User: The target is a DUF7674 family protein from Roseateles: MTLIELYNSLRERYPGISQKADGLHTRLWGPPEPDFAYVWFESLAIAINLEMAAEVDPATYKSLLNYLDGALAGGSTELRDCLDAGFMENLFWQIASVKARPYWEITPKRLREFHVAFHGRSPLA
The starting design is an 89-residue minibinder: MKRYRIGRFLYKIDDDELKEELTEAVEELVEEYNEEGMGIRVSILDDAAILVDLEGDYIAVFLQVPKDKVEDPDEVIEEIREFIDDFLS

Structure prediction before any mutation:
């Protein structure tokens, strides 16, 4: 699976959160474009962070996180780099530990490993 | 597809004039890097509390540093951060 294919499939499968990510992306960078799909995943992470801050039930996003984890299998190097540096590096940014914990607990292990590898700690520390 | 190193900074500032001055200074600095061909994109959000679970008044600076045009993107991001820290000191 390519990064562009993942980008398009997320927009079809998870239109609600994708529209929120589009709003953030547009505010920061202009309308989403395929050439900037890499940066869109930063906006997706921020959109989910705001859902955490609003204490939206993490069950709402469990299937999305599992889908991203599954996409790593057979995914391109670019897709892996994006889910690492674009998405997981930014997920939990500036979120209180008590609000992050329910989402961290349902985040797949491979994705959690990216986050810990970059930050040196979990968002709960 | 273009690969980027993404920089992000958050500053608590409740002075609208200072936010505007910082915005102009950062945009000018990025233009200087871009005259050298670095192709850096910058986005500055002066009501950045909406992006985080924090109360108060914030400004956020987001950077896209192209990996194919910049030899050491992390160094460029750090230089810009140091510039802002100095500006605010």
């Amino acid at each position: 699976m390519t990064l562009i294919e993942l980008y398009n499939s997320l927009r079809e499968r998870y239109p609600g959160i994708s529209q929120k990510a589009d709003g953030l992306h547009t505010r920061l960078w202009g309308p989403p474009e395929p050439d900037f799909a890499y940066v869109w995943f930063e906006s997706l992470a921020i959109a989910i962070n705001l859902e955490m801050a609003a204490e939206v039930d993490p069950a709402t996003y469990k299937s999305l996180l599992n889908y991203l984890d599954g996409a790593l299998a057979g995914g391109s190097t670019e897709l892996r780099d994006c889910l690492d540096a674009g998405f997981m590096e930014n997920l939990f940014w500036q979120i209180a530990s008590v609000k992050a914990r329910p989402y961290w607990e349902i985040t797949p292990k491979r994705l959690r490993e990216f986050h810990v590898a970059f930050h040196g700690r979990s968002p709960l520390a | 597809m273009k690969r980027y190193r993404i920089g992000r900074f958050l500053y608590k500032i409740d002075d609208d004039e200072l936010k505007e001055e910082l915005t102009e200074a950062v945009e000018e600095l990025v233009e200087e890097y871009n005259e050298e061909g670095m192709g850096i994109r910058v986005s500055i959000l002066d009501d950045a509390a909406i992006l985080v679970d924090l109360e108060g008044d914030y400004i956020a600076v987001f950077l896209q540093v192209p990996k194919d045009k910049v030899e050491d993107p992390d160094e460029v991001i750090e230089e810009i951060r140091e510039f802002i820290d100095d500006f605010l000191s």
What is the site like?

Advisor: It is mostly helical. The target offers acidic E42, E78, D81 and E89, basic R27 and K99, and aromatic W29, F36, Y38 and W93. All structures and outcomes here are computed, not measured.

User: In the first round, does binder edit R8→H/L10→F raise, lower or preserve binding?

Advisor: It lowers predicted binding, so the start remains the incumbent, the best design so far. On strand 1, histidine replaces arginine's salt bridges to target E42 and E89 with hydrogen bonding to E42, N90 and W93. Phenylalanine keeps target W93 but loses Q94. Either edit could be responsible.

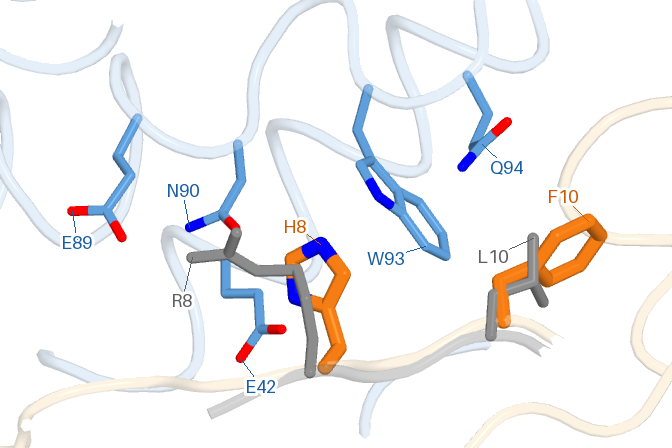
R8→H/L10→F near target E42, E89, N90, W93 and Q94, with old side chains gray, new ones orange and target residues blue. The close-ups each come from a single predicted structure, whose polar contacts are dashed; the text goes by what most predictions agree on, which may be fewer bonds.

User: Does R8→T outperform the incumbent?

Advisor: No, it is predicted to underperform. Threonine touches target I46 and makes a backbone hydrogen bond to Q94, but both salt bridges vanish. This acidic patch probably favors a long, positive side chain.

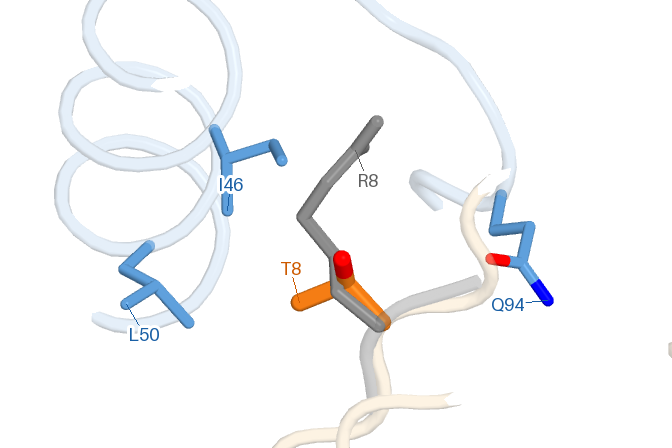
R8→T near target I46, L50 and Q94, with the old binder laid onto the new pose.

User: Rank Q64→A/D85→E against the incumbent.

Advisor: The variant is predicted to bind more strongly and becomes the incumbent. On strand 3, glutamine lies against target W29 and V39, whereas alanine meets F36. Binder position 85, in helix 2, has no lasting contact either way. A small nonpolar residue may suit this hydrophobic patch, though neither edit is tested alone.

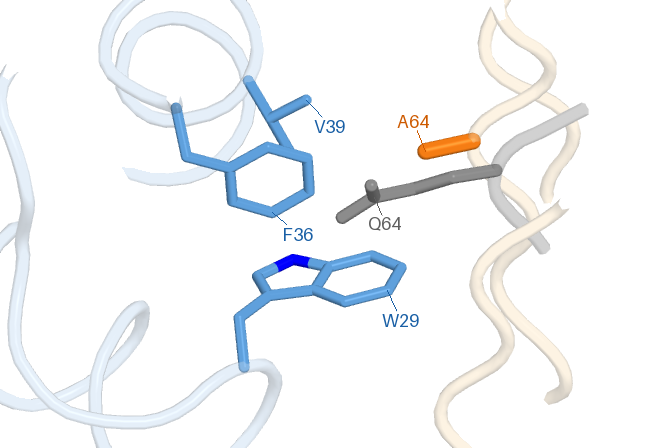
Q64→A near target W29, F36 and V39.

User: Does M1→Y make the association less stable?

Advisor: Yes, far less stable in the model. The binder's terminal methionine nestles among target L3, I4, A37 and Y38. Tyrosine exchanges I4 and A37 for target D35 and E78, suggesting that a rigid ring fits less well than a flexible chain.

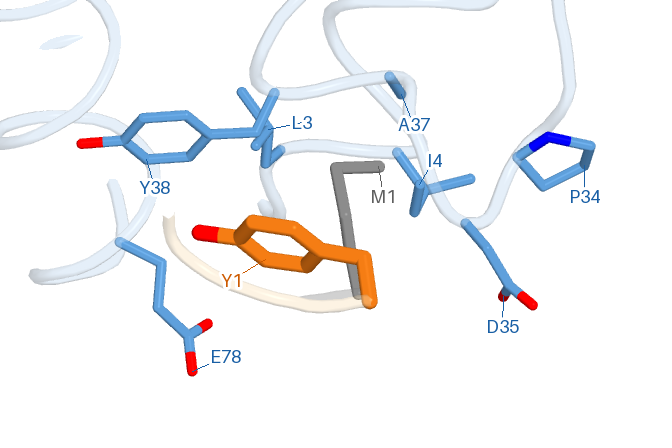
M1→Y near target L3, I4, D35, A37, Y38 and E78.

User: Determine whether binding rises after R41→Q/L45→M.

Advisor: No, predicted binding stays flat, and the incumbent stands. On strand 2, glutamine keeps arginine's contact with target F36, while methionine keeps leucine's with R27 and adds L28. Binder A64 loses target F36, so that contact seems dispensable, as does the charge at binder position 41.

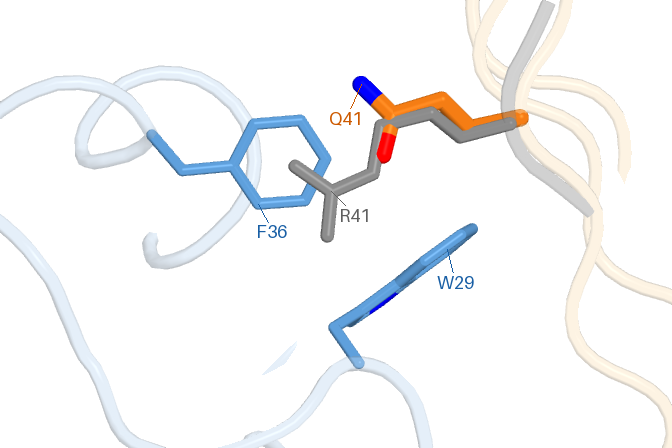
R41→Q near target W29 and F36.

User: Does R8→P/A64→K weaken or strengthen the association?

Advisor: It greatly weakens the predicted association. Binder R8 ordinarily engages target E89, N90 and W93, and binder A64 touches target F36, but the variant cannot be placed reliably. Proline may disrupt the strand, or lysine may crowd a hydrophobic patch.

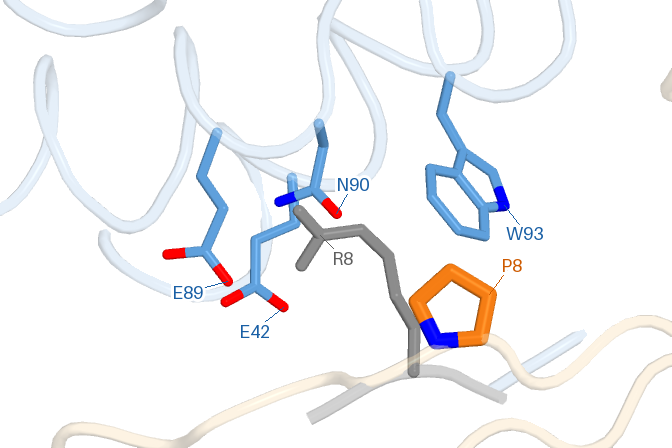
R8→P near target E42, E89, N90 and W93.

User: Does R3→K/A64→G raise, lower or preserve binding?

Advisor: It lowers modelled binding sharply. In the binder's opening loop, lysine keeps target E78 but loses arginine's contact with Y38 and salt bridge to D81. Glycine leaves target F36 and only grazes W29. Other contacts fade too, and the two effects cannot be separated.

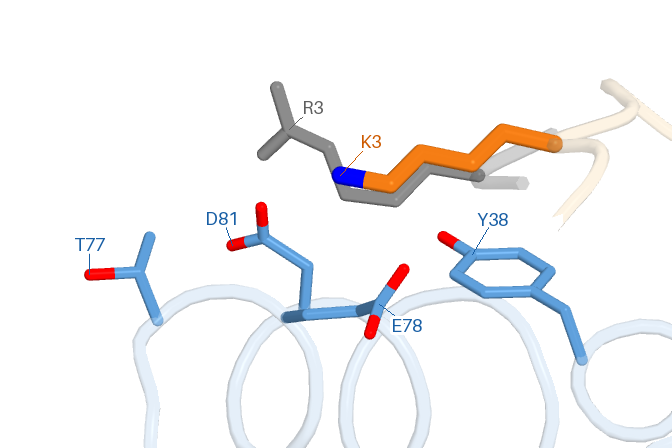
R3→K near target Y38, T77, E78 and D81.

User: Does Y4→A/D47→Y outperform the incumbent?

Advisor: No, it is predicted to fall far behind. Binder Y4, on strand 1, covers target F36, Y38 and V39, while alanine merely brushes the last two. The loop edit trades a salt bridge with target R27 for packing against W93. Both losses plausibly matter.

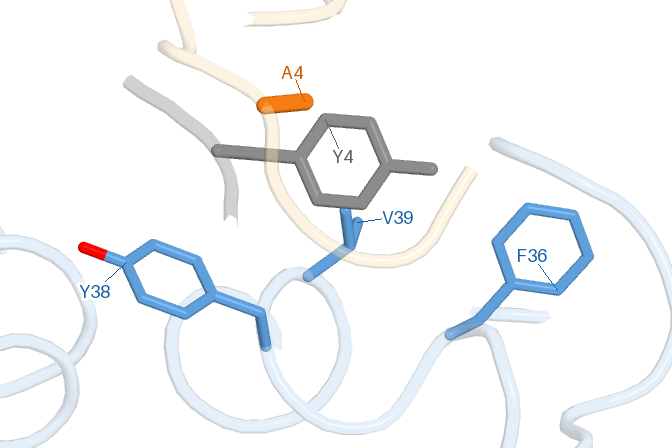
Y4→A near target F36, Y38 and V39.

User: Which binds more strongly, R5→L or the incumbent?

Advisor: The incumbent, by a wide predicted margin. Arginine on strand 1 forms a salt bridge with target E89, while leucine finds no lasting partner. That points to charge pairing as valuable here.

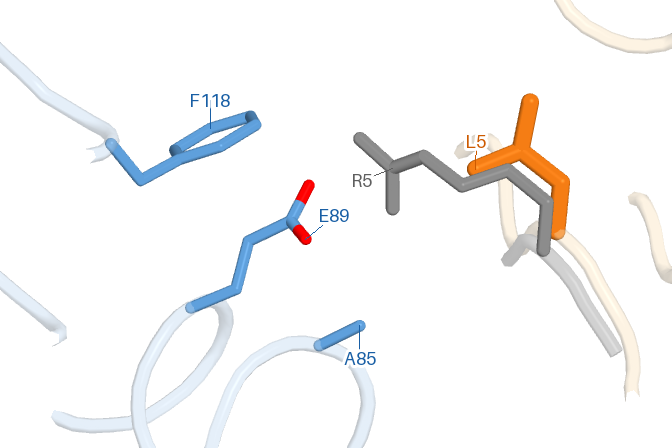
R5→L near target A85, E89 and F118.

User: Does L10→Q destabilize the association?

Advisor: Yes, computed stability falls. Leucine on strand 1 rests on target W93 and Q94, but glutamine keeps only W93, and binder V52 slips off both. A polar amide probably supports this cluster less well.

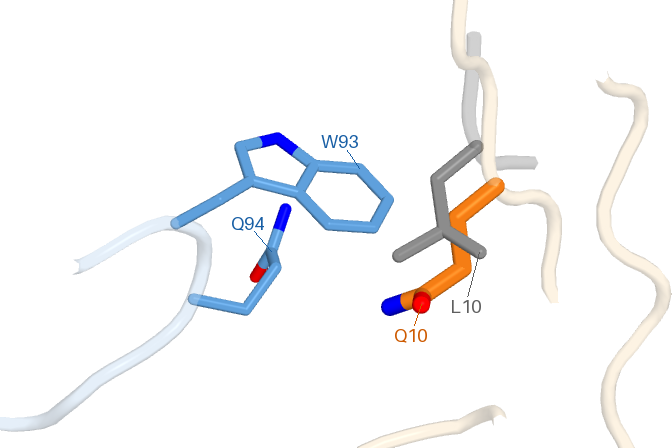
L10→Q near target W93 and Q94.

User: Does binding rise after I6→P?

Advisor: Yes, predicted binding rises, making this the incumbent. On strand 1, isoleucine touches target V39 and E42, whereas proline sits against A85. Binder I50 also gains target R27, and binder L51 gains target I46. Proline often disturbs strands, but here its ring may hold the backbone in a useful shape.

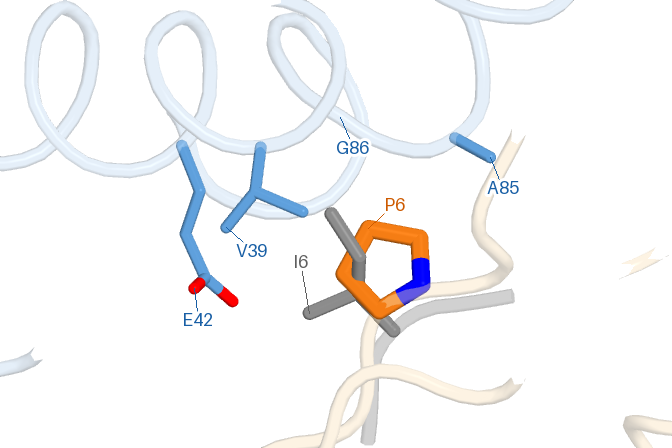
I6→P near target V39, E42, A85 and G86.

User: Does P6→A weaken or strengthen the association?

Advisor: It weakens it greatly in the model. Alanine loses target A85 and only skims E42. Proline's advantage therefore seems to come from its ring or rigidity, beyond simply being smaller than isoleucine.

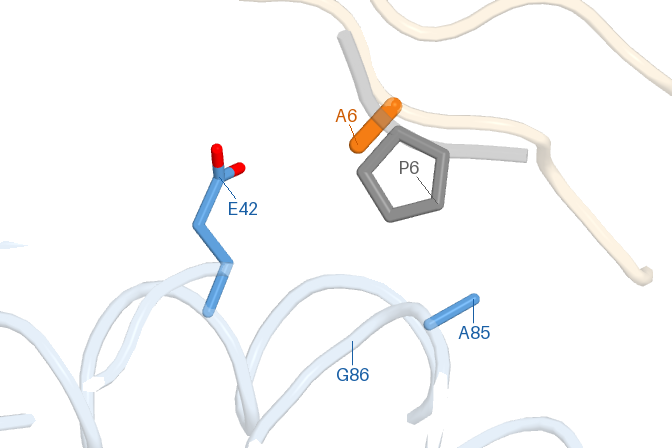
P6→A near target E42, A85 and G86.

User: Does D72→N/D86→E raise, lower or preserve binding?

Advisor: It preserves predicted binding and is not carried forward. Binder positions 72, in a loop, and 86, in helix 2, make no persistent target contact before or after, which likely explains the tolerance.

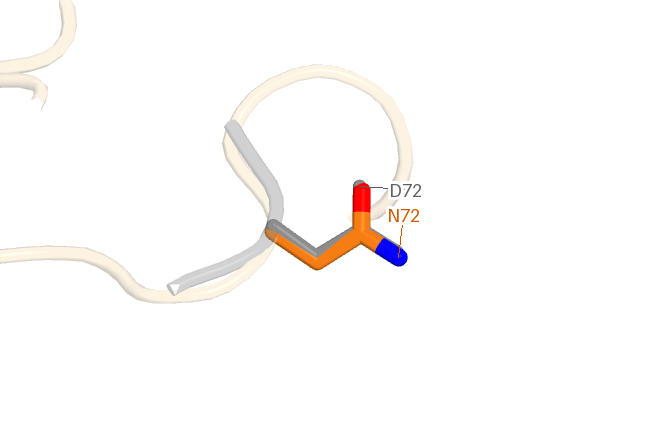
D72→N, with no target residue close enough to draw.

User: Does I50→E outperform the incumbent?

Advisor: No, predicted performance is on par, so the incumbent stays. This loop position goes from packing against target R27 to forming a salt bridge with it, while binder L51 loses target I46. An exposed charge pair may barely repay the cost of displacing water.

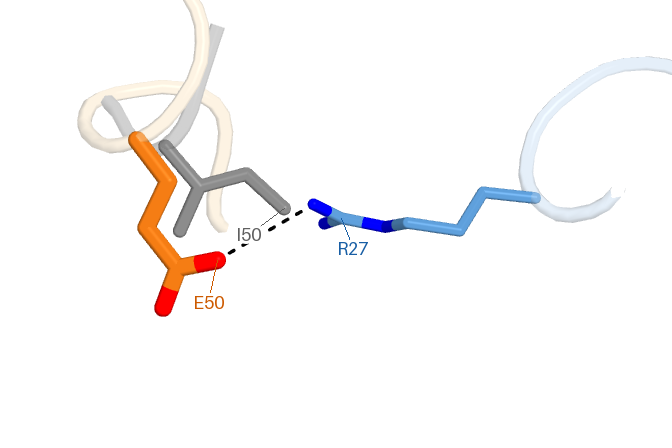
I50→E near target R27.

User: Rank K67→L against the incumbent.

Advisor: The incumbent is predicted to bind far more strongly. The loop lysine pairs with target D81, which leucine cannot do. Losing that bridge is a plausible cause, but the variant's placement is too uncertain to reveal new contacts.

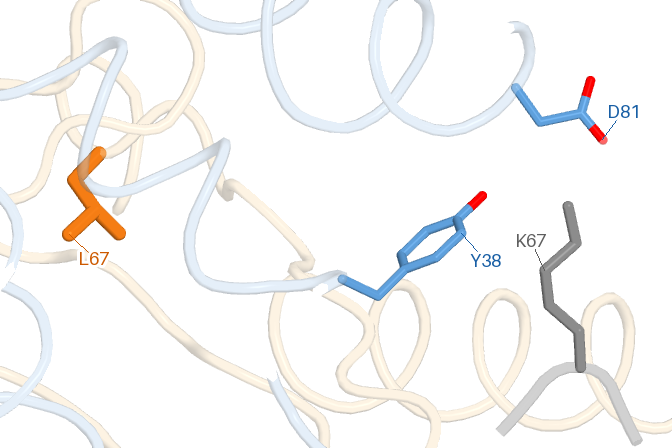
K67→L near target Y38 and D81, with the variant laid onto the earlier design's pose.

User: Does R5→E make the association less stable?

Advisor: Yes, it is expected to be less stable. Arginine touches target A85 and bridges to E89, whereas glutamate puts a like charge beside E89. This again suggests a need for positive charge. The contacts do not explain why leucine costs more, though that comparison uses an earlier incumbent.

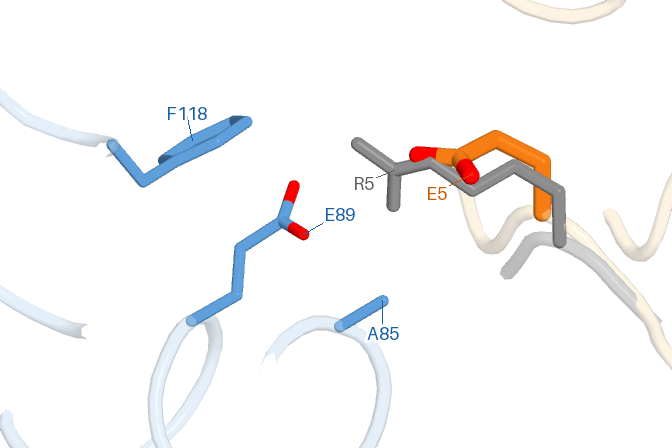
R5→E near target A85, E89 and F118.

User: Determine whether binding rises after I50→E/D86→E.

Advisor: No, computed binding stays level, and neither edit is kept. Binder position 50 leaves target R27 and just grazes target L50, while binder position 86 still lacks a steady partner. The salt bridge seen with I50→E alone is absent, so it may be unreliable.

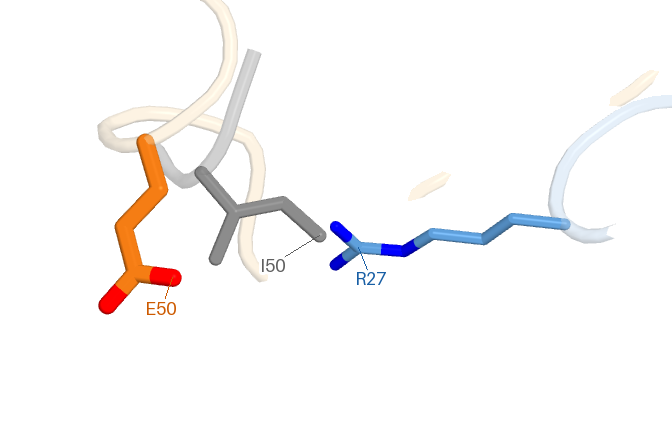
I50→E beside target R27.

User: Does A48→G/L54→K weaken or strengthen the association?

Advisor: It weakens the predicted association severely. Of these loop residues, alanine has no stable target contact and leucine leans on target Q94. The variant has no dependable placement, so a loosened loop and lost packing are only possible explanations.

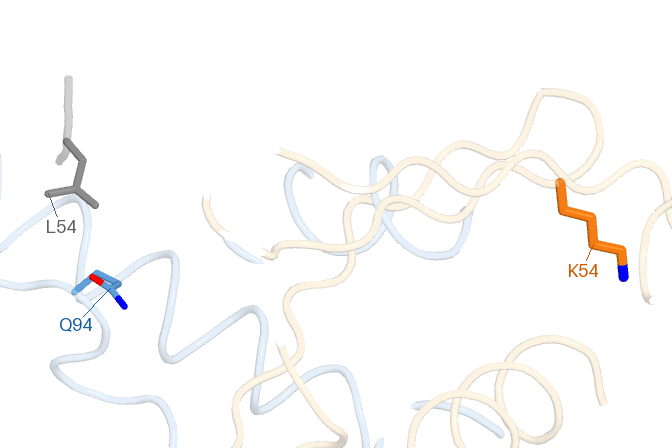
L54→K near target Q94, with the variant laid onto the earlier design's pose.

User: Which design is best overall?

Advisor: The one carrying I6→P/Q64→A/D85→E, which has a confidently modelled interface and is predicted to be far better than the start: MKRYRPGRFLYKIDDDELKEELTEAVEELVEEYNEEGMGIRVSILDDAAILVDLEGDYIAVFLAVPKDKVEDPDEVIEEIREFIEDFLS

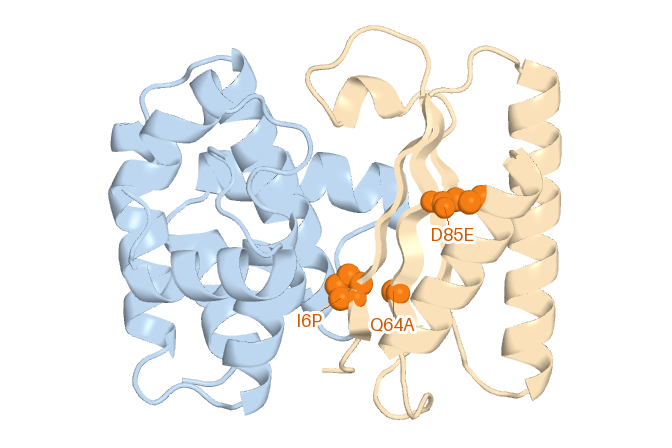
The whole final complex, with the target pale blue, the binder pale orange and side chains that differ from the start as orange spheres.

User: What does this target want from a binder?

Advisor: The predictions favor positive side chains facing its acids: binder R5 at target E89, binder R8 at target E42 and E89, and binder K67 at target D81. They also favor well-fitted nonpolar groups: the binder's flexible M1 against target L3 and I4, its P6 against target A85, and its L10 against target W93 and Q94.

Paired edits give less direct support for keeping binder R3, aromatic Y4, acidic D47, nonpolar L54 and small A64. Binder positions 41, 45, 50, 72 and 86 tolerate the replacements tried. The predictions argue against removing or reversing the key positive charges, or placing tyrosine at binder position 1, alanine at 6 or glutamine at 10.